# Swapping Residues on a Minibinder for a PIN Domain Protein

The target is a PIN domain-containing protein from Ignavibacteriota.

Target sequence: MNQKTIPRFLIETDVLADHLITDSKTESYLIKLMKSGICFTSVLNASELFLLTDSQLELQRVNDVLYSIKVLGIHARYSLSVPKYKNRFNNLRDTLFYILADLNKLTIVSLKPDRFNNINVNSYHPEFIISQVF

Starting minibinder, the first running best: SKKLKVRKLFDQGVYVAELDNGDRLVAIVDKKNKLYASLLSDDDDPDDDLFYESDVYDSGDVVSSLDLDNYEFKLYKNGEFEIEELN

Structure prediction before any mutation:
């Protein structure tokens, strides 16, 4: 058992959406991440995916993605951390997403990781994660 | 022992079983028949979840197996996949 060293990934909406457009013959970034550690996302990300659906088929596919990972809530106490990051991010959504990662010691995984990366929270492209030894 | 109801996702060897307490087991079978499994707790605490992987095992009808917590995951040569709750 290697539970204490297992990476815990907070997956951005862009990586989840990438899975939805990945050819079924190709192992998506999401699937590769699920083989590398425990995959989480947030209610913010789940909501964003649902807002993009235009059909029952798309809705089912989004539900399947979310069923395969763990969707975390935004705890009431996270609002207390918002002032610390005032003007650090362009919007409240990114601020709360970052706070979730920071307070729960999660690694952010995004196709555009640079906007979250700093001293307290690592943010990586899936290719960087997949190429590392864990 | 009890066989769990398993749902296959994505046509890519991803399998999910929902437990009576609301937790979920998620298993991935890769193209080399290696198994990866997570136990996802029905809560908001990311410290409560488990992850485990196995080596490929080829004996009899079973090509790969993995034990996680009280659950046994098996991939058979005919492509069938099962999750069994022990005791």
């Amino acid at each position: 058992m290697n539970q204490k060293t297992i990476p815990r990934f907070l997956i951005e909406t862009d990586v989840l959406a990438d899975h939805l457009i990945t050819d079924s013959k190709t192992e998506s970034y999401l699937i590769k991440l699920m083989k590398s550690g425990i995959c989480f996302t947030s209610v913010l990300n789940a909501s964003e995916l649902f807002l993009l659906t235009d059909s029952q088929l798309e809705l089912q596919r989004v539900n399947d993605v979310l069923y395969s990972i763990k969707v975390l809530g935004i705890h009431a106490r996270y609002s207390l951390s918002v002032p610390k990051y005032k003007n650090r991010f362009n919007n409240l959504r990114d601020t709360l997403f970052y706070i979730l990662a920071d307070l729960n010691k999660l690694t952010i995984v995004s196709l555009k990781p640079d906007r979250f990366n700093n001293i307290n929270v690592n943010s990586y492209h899936p290719e960087f994660i997949i190429s590392q030894v864990f | 022992s009890k066989k769990l109801k398993v749902r296959k996702l994505f046509d890519q060897g991803v399998y999910v079983a929902e437990l009576d307490n609301g937790d979920r087991l998620v298993a991935i079978v890769d193209k080399k028949n290696k198994l990866y499994a997570s136990l996802l707790s029905d809560d908001d605490d990311p410290d409560d979840d488990l992850f485990y992987e196995s080596d490929v095992y080829d004996s009899g009808d079973v090509v790969s197996s993995l034990d996680l917590d009280n659950y046994e995951f098996k991939l058979y040569k005919n492509g069938e996949f099962e999750i069994e709750e022990l005791n």

Every structure and every verdict on binding below is computed; none has been measured in a laboratory.

## A37V

The first candidate makes one swap, A37V, in the binder's fourth strand. Ala37 has no lasting contact with the target, so the swap adds a little hydrophobic bulk away from the interface.

Predicted affinity is essentially unchanged, and the starting design remains the running best. Val37 does not reach the target either. Elsewhere, the binder's Leu9 gains contact with the target's Tyr67 and Ser68, and its Asp11 with Ser24, but these additions bring no predicted benefit. A neutral result is what one would expect of a small swap outside the contact surface.

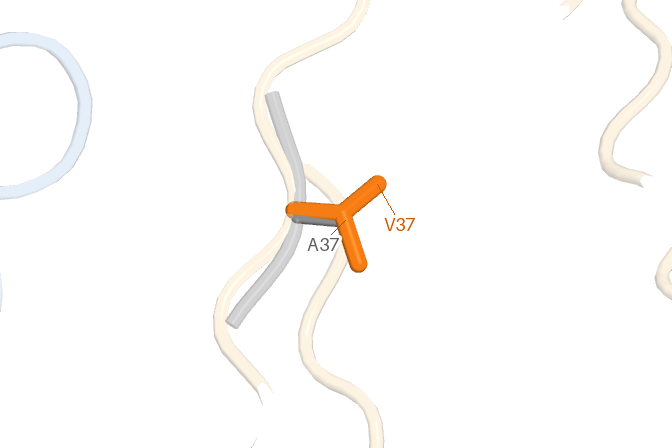
Close-up of A37V, with the old side chain in gray and the new one in orange; target residues would be blue, but none is close enough to be drawn. Only one of the repeated predictions is pictured each time, with dashes for its possible hydrogen bonds; only those that persist from model to model count as bonds in the text.

## F10L, V14A and D49H

This candidate combines three swaps. Phe10, in strand 1, lies against the target's His19, Ile31, Asp64, Val65 and Ser68. Val14, in strand 2, makes only marginal contact with Ile31 and Met34. Asp49, in a loop, forms a salt bridge with Lys70, rests against Ile38, Phe40 and Lys70, and hydrogen-bonds to Arg8 through its backbone.

The trio is expected to reduce affinity, so the running best stays as it was. Leu10 keeps His19, Asp64 and Val65 but loses Ile31 and Ser68, while Ala14 has no steady contact. His49 still rests against its three neighbors, without the salt bridge or the backbone bond. Less hydrophobic surface and a missing charge pair probably both matter, but the candidate cannot say how much each swap contributes.

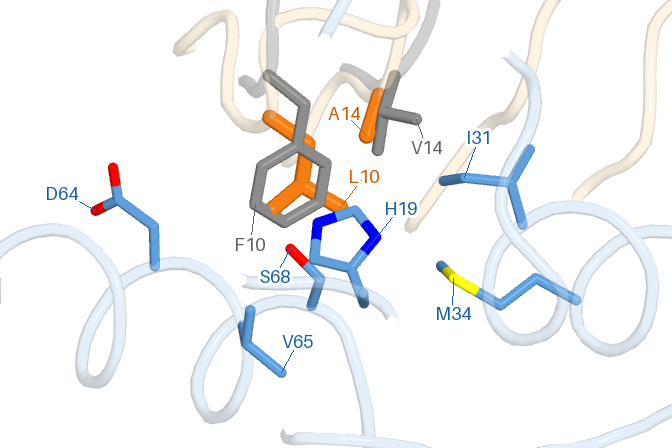
Close-up of F10L and V14A, with the target's His19, Ile31, Met34, Asp64, Val65 and Ser68.

## V26F

Here a single swap, V26F, puts an aromatic ring in the binder's third strand. Val26 sits against the target's Ser68.

The swap is predicted to diminish binding severely, and it is not carried forward. Phe26 actually touches more of the target, meeting Tyr67 as well as Ser68. Meanwhile, the binder's Arg7 loses its salt bridge with Asp64, and Phe10 loses Val65. A likely reading is that the larger side chain disturbs its surroundings, costing more than its own extra contact returns.

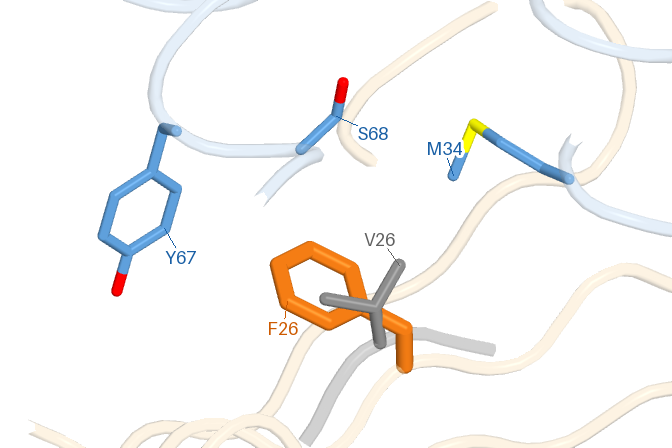
Close-up of V26F, with the target's Met34, Tyr67 and Ser68.

## R24W, Y36K and D43H

Three swaps arrive together. Arg24, in strand 3, uses its side chain to hydrogen-bond to the backbone of the target's Tyr67 and Ile69, and also lies along Tyr67. Tyr36, in strand 4, rests on Lys35. Asp43, in a loop, pairs its negative charge with Lys70 and adds a backbone hydrogen bond to the same residue.

Predicted affinity is far lower, and the running best is kept. The model no longer settles on a trustworthy arrangement of the two proteins, so the new side chains' contacts cannot be read. Charge may be part of the problem: Lys36 would bring a positive charge toward the target's Lys35, and His43 gives up the negative charge facing Lys70. The blame cannot be divided among the three.

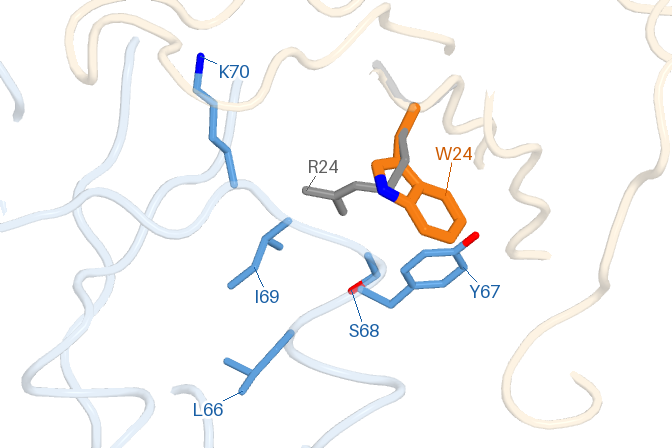
Close-up of R24W, laid onto the earlier design's pose, with the target's Leu66, Tyr67, Ser68, Ile69 and Lys70.

## P46V

The next candidate carries only P46V. Pro46 sits in a loop, against the target's Phe40, Leu72, Asn104 and Leu106, and its backbone hydrogen-bonds to Arg8.

This swap is predicted to boost binding, and P46V becomes part of the running best. Val46 keeps every one of those contacts, so position 46 itself does not show where the gain comes from. Around it, the binder's Gln12 picks up Ser24, and the side chain of Ser41 hydrogen-bonds to Lys70; Asp49 loses its backbone bond to Arg8, and Tyr52 leaves Met1. What can be said is that valine, like proline, offers a nonpolar surface to a largely hydrophobic patch.

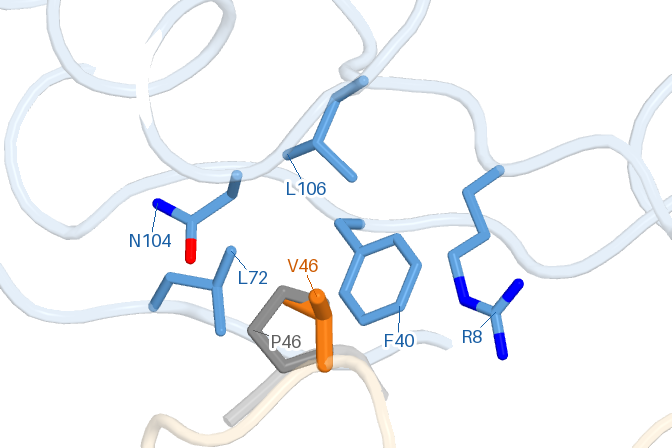
Close-up of P46V, with the target's Arg8, Phe40, Leu72, Asn104 and Leu106.

## D43T

Now Asp43 is swapped alone, to threonine. In the running best it has both a salt bridge and a backbone hydrogen bond to the target's Lys70.

Predicted affinity stays about level, so the swap is not adopted. Thr43 keeps the backbone bond but, being uncharged, cannot form the salt bridge. The binder's Asp49 still pairs with Lys70, which may be why the loss is tolerated.

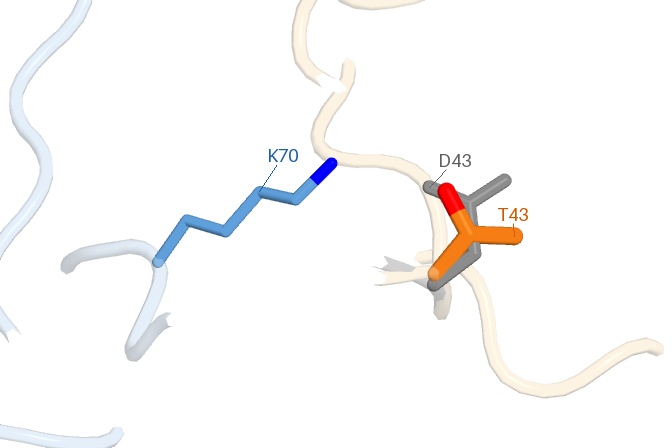
Close-up of D43T, with the target's Lys70.

## R24K, D44E and E53M

Two of these three swaps preserve charge. Arg24 hydrogen-bonds through its side chain to the backbone of the target's Tyr67 and Ile69 and lies along Tyr67. Asp44, in a loop, reaches the backbone of Gly73 in the same way. Glu53, in strand 5, has no steady contact.

No real change in binding is predicted, and the running best stands. Lys24 keeps its predecessor's contacts and adds a hydrogen bond to the backbone of Leu66; Glu44 still bonds to Gly73, and Met53 now touches Met1. Retaining the positive charge at 24 and the negative charge at 44 plausibly explains why so little shifts.

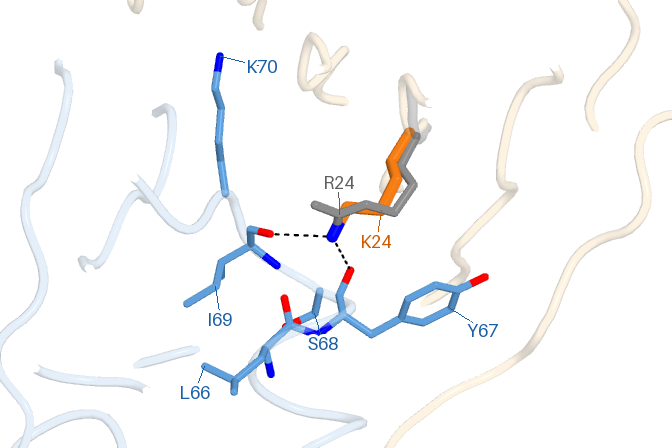
Close-up of R24K, with the target's Leu66, Tyr67, Ser68, Ile69 and Lys70.

## D47E

D47E lengthens an acidic side chain in the same loop. Asp47 only grazes the target's Arg8.

The candidate is expected to bind about as well as the running best, which is retained. Glu47 also makes no more than passing contact with Arg8. The charge is the same and the contact is just as slight, so a neutral result is unsurprising.

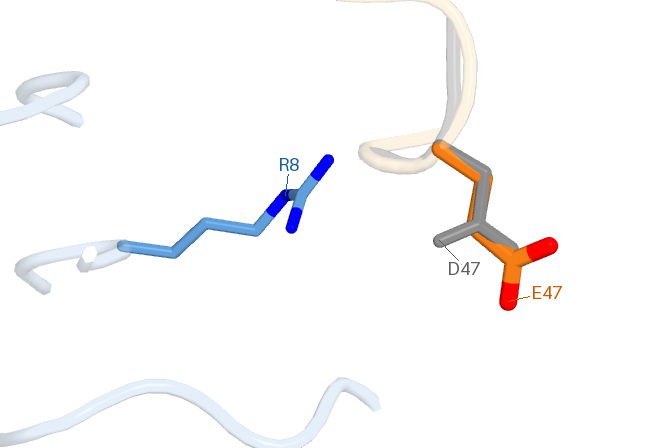
Close-up of D47E, with the target's Arg8.

## S41K, F81V and E84V

This candidate joins one swap at the interface to two away from it. Ser41, in a loop, hydrogen-bonds to the target's Lys70 through both backbone and side chain. Phe81 and Glu84, in strand 8, have no steady contact with the target.

Together the swaps are predicted to enhance affinity, and all three enter the running best. Lys41 keeps only the backbone bond to Lys70, while Val81 and Val84 remain clear of the target. Leu9 gains Tyr67 and Ser68, and Gln12 gains Ile31, though Phe10 gives up Ile31 and Asp43 its backbone bond to Lys70. The contacts offer no clear explanation, since a lysine beside the target's lysine is not an obvious charge match. No candidate tests the three separately, so the credit remains shared.

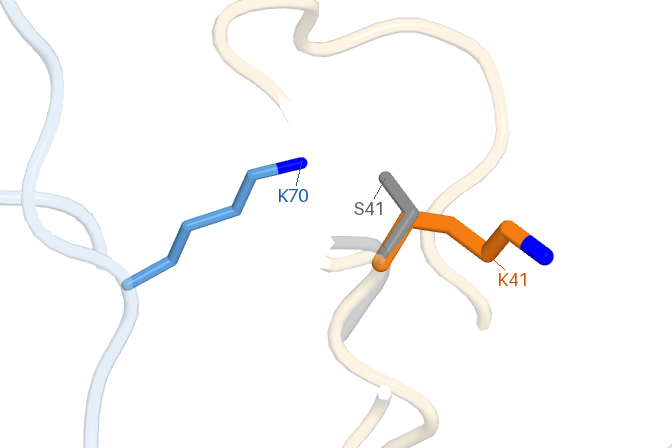
Close-up of S41K, with the target's Lys70.

## E18M, V26F and D43E

V26F returns with two companions. Glu18, in strand 2, hydrogen-bonds to the target's Tyr67 and lies against it; Val26 touches Ser68; Asp43 holds its salt bridge with Lys70.

A steep drop in affinity is predicted, and the running best is unchanged. Met18 still rests on Tyr67 but without the hydrogen bond, Phe26 still meets Ser68, and Glu43 has a backbone bond to Lys70 in place of the salt bridge. Asp30 also loses its salt bridge with the target's Lys35. V26F is the likeliest main cause, having brought a similar fall by itself, though its partners may add to the damage.

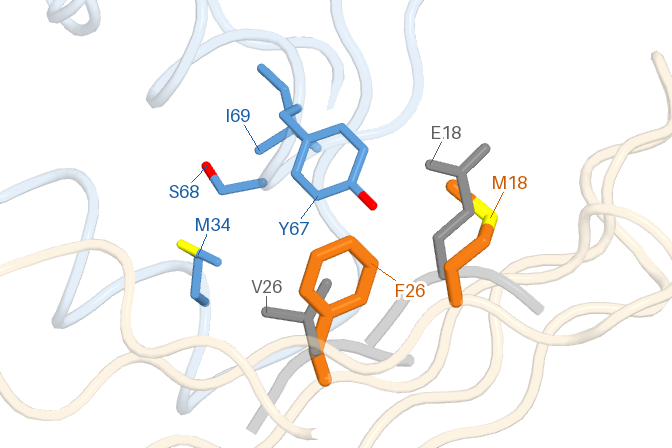
Close-up of V26F and E18M, with the target's Met34, Tyr67, Ser68 and Ile69.

## E18D, Y36L and D43E

Glu18 and Asp43 change again, this time with Tyr36. In the running best, Glu18 bonds to and lies against the target's Tyr67, Tyr36 rests on Lys35, and Asp43 forms its salt bridge with Lys70.

The combination is predicted to weaken binding, and it is set aside. Asp18 has no steady contact, Leu36 still touches Lys35, and Glu43 again shows a backbone bond instead of the salt bridge. Aspartate has glutamate's charge on a shorter side chain, which may be why Tyr67 is lost. The other two swaps could also contribute.

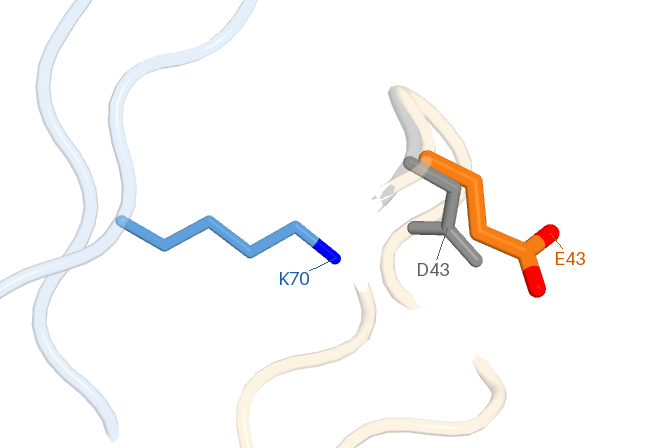
Close-up of D43E, with the target's Lys70.

## Y76K

Y76K replaces an aromatic residue in strand 7 with a charged one. Tyr76 has no steady contact with the target.

Predicted affinity barely moves, and the running best stays in place. Lys76 does not touch the target either. The salt bridge between the binder's Asp30 and the target's Lys35 disappears in this model, without a noticeable predicted cost. Distance from the interface probably accounts for the tolerance.

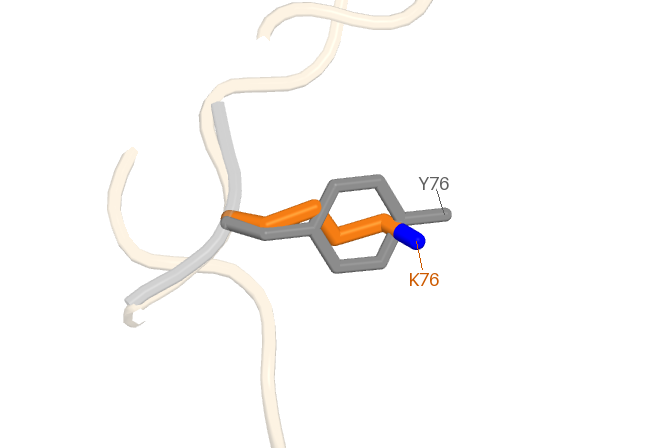
Close-up of Y76K; no target residue is close enough to be drawn.

## E18V, D47S and L50H

Glu18, with its hydrogen bond to the target's Tyr67, is swapped alongside two residues at the margins: Asp47, which grazes Arg8, and Leu50, in strand 5, which grazes Ile38.

The set is expected to reduce affinity, leaving the running best untouched. Val18 still lies against Tyr67, but its nonpolar side chain cannot replace the hydrogen bond, a plausible part of the loss. Ser47 and His50 keep the same faint contacts, and neither can be cleared of blame.

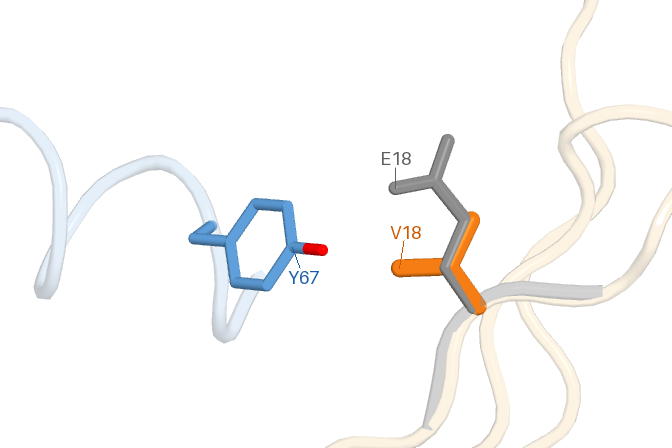
Close-up of E18V, with the target's Tyr67.

## D43T on the newer background

D43T is tried once more, now with Val46, Lys41, Val81 and Val84 in place. Here Asp43 has the salt bridge with the target's Lys70 but no backbone bond.

Once again the prediction is close to neutral, and the swap is not taken up. Thr43 hydrogen-bonds to Lys70 through both backbone and side chain. Those polar contacts may make up for the lost charge pair, with Asp49 still supplying a negative charge nearby.

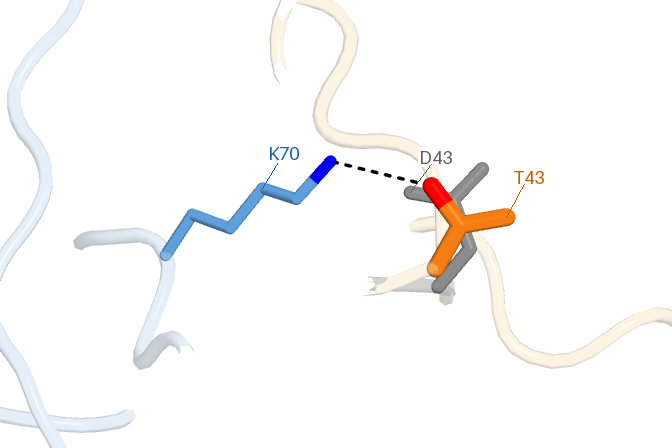
Close-up of D43T on the newer background, with the target's Lys70.

## L9M

L9M exchanges one hydrophobic side chain for another in strand 1. Leu9 lies against the target's Asp64, Tyr67 and Ser68.

Affinity is predicted to hold steady, and the running best keeps its leucine. Met9 retains Asp64 and Tyr67 but leaves Ser68, which the binder's Val16 now touches. Similar size and polarity probably make the two residues nearly interchangeable here.

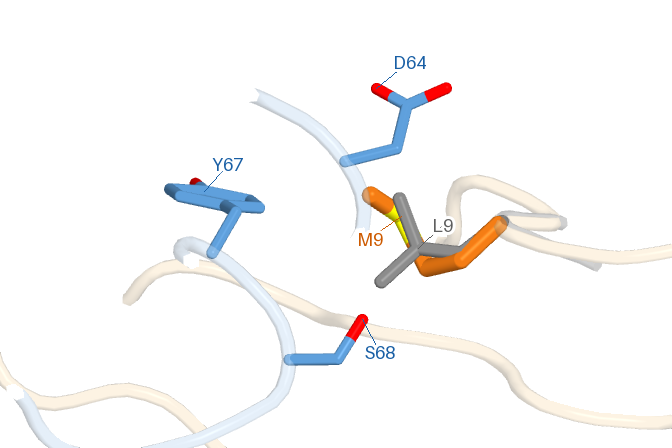
Close-up of L9M, with the target's Asp64, Tyr67 and Ser68.

## F10Y, L40P and K41E

Three contacting positions change at once. Phe10 rests against the target's His19, Asp64, Val65 and Ser68; Leu40, in strand 4, covers Ile69 and Lys70; Lys41 makes a backbone hydrogen bond to Lys70.

Predicted affinity falls sharply, and the running best survives. The model finds no dependable placement for this binder, so its new contacts are unknown. Proline is often disruptive within a strand, which makes L40P a reasonable suspect, but the candidate does not isolate it.

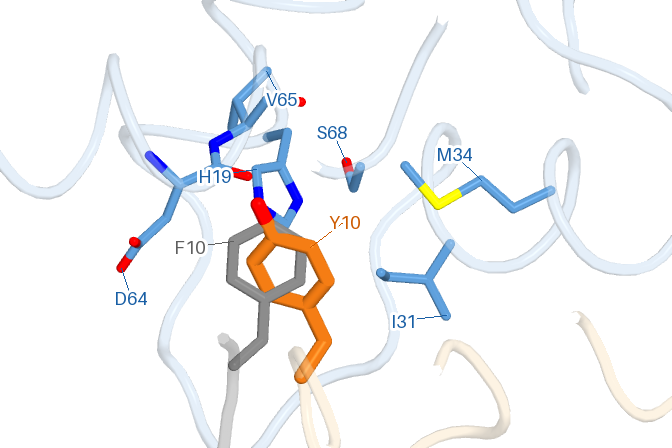
Close-up of F10Y, with the target's His19, Ile31, Met34, Asp64, Val65 and Ser68.

## L9Q, E18I and D49Y

The last candidate alters Leu9, which lies against the target's Asp64, Tyr67 and Ser68; Glu18, which bonds to Tyr67; and Asp49, which forms a salt bridge with Lys70 and rests against Ile38, Phe40 and Lys70.

It is predicted to bind much more weakly, and nothing is carried forward. Gln9 hydrogen-bonds to the backbone of Asp64 but no longer covers Tyr67 or Ser68. Ile18 touches Tyr67 without a hydrogen bond, and Tyr49 replaces the salt bridge with a hydrogen bond to Lys70. Lost hydrophobic cover and lost charge pairing are both plausible causes, in unknown proportion.

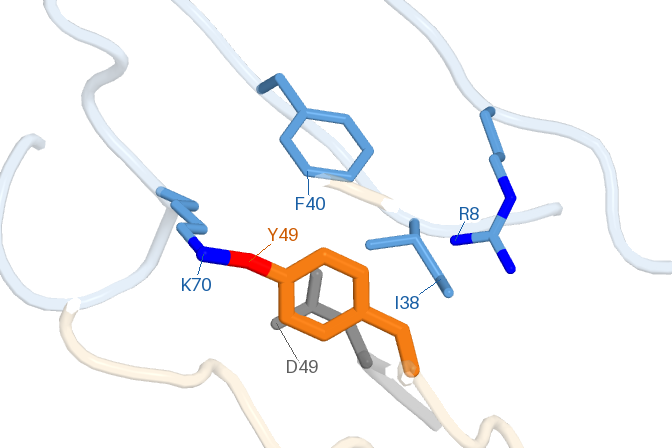
Close-up of D49Y, with the target's Arg8, Ile38, Phe40 and Lys70.

## The overall best

The best design carries P46V, S41K, F81V and E84V, and its predicted affinity is higher than the starting design's.

Final binder sequence: SKKLKVRKLFDQGVYVAELDNGDRLVAIVDKKNKLYASLLKDDDDVDDDLFYESDVYDSGDVVSSLDLDNYEFKLYKNGEVEIVELN

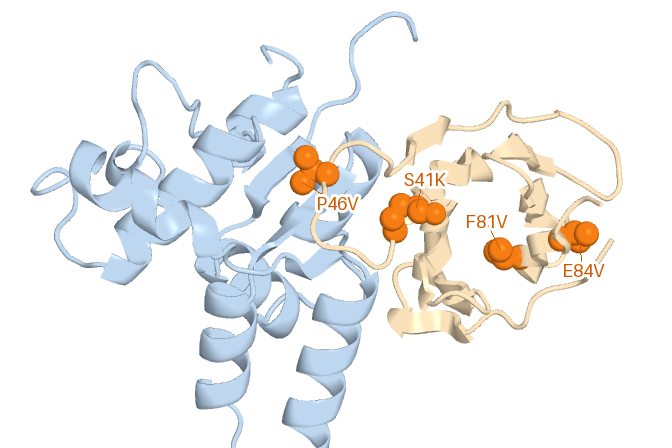
The whole final complex, with the target in pale blue, the binder in pale orange, and the side chains that differ from the start as orange spheres.

## What this target wants from a binder

The predictions favor a hydrophobic strand 1 against the target's His19, Asp64, Val65, Tyr67 and Ser68. Position 9 accepts leucine or methionine; glutamine appears only in a failing group. Phenylalanine is the safest choice at 10, since leucine and tyrosine both came in losing combinations.

At 26, the clearest warning is against phenylalanine: valine is favored, and the larger ring is predicted to be costly even alone. At 46, valine is favored over proline against the patch formed by Phe40, Leu72, Asn104 and Leu106.

Charge matters around Tyr67 and Lys70, though not equally at every position. A positive side chain suits 24, where lysine is tolerated in place of arginine. Glutamate is the prudent choice at 18: methionine, aspartate, valine and isoleucine all appear in weaker candidates, but never alone. Keeping aspartate at 49 is likewise sensible, though its replacements were also tested only in groups. Position 43 is more forgiving, since threonine is neutral there on two backgrounds.

Finally, the predictions advise against a proline at 40 or a lysine at 36, with the caution that each was seen only among other swaps. Positions 37 and 76, away from the target, tolerate change but offer no predicted gain from the swaps tried.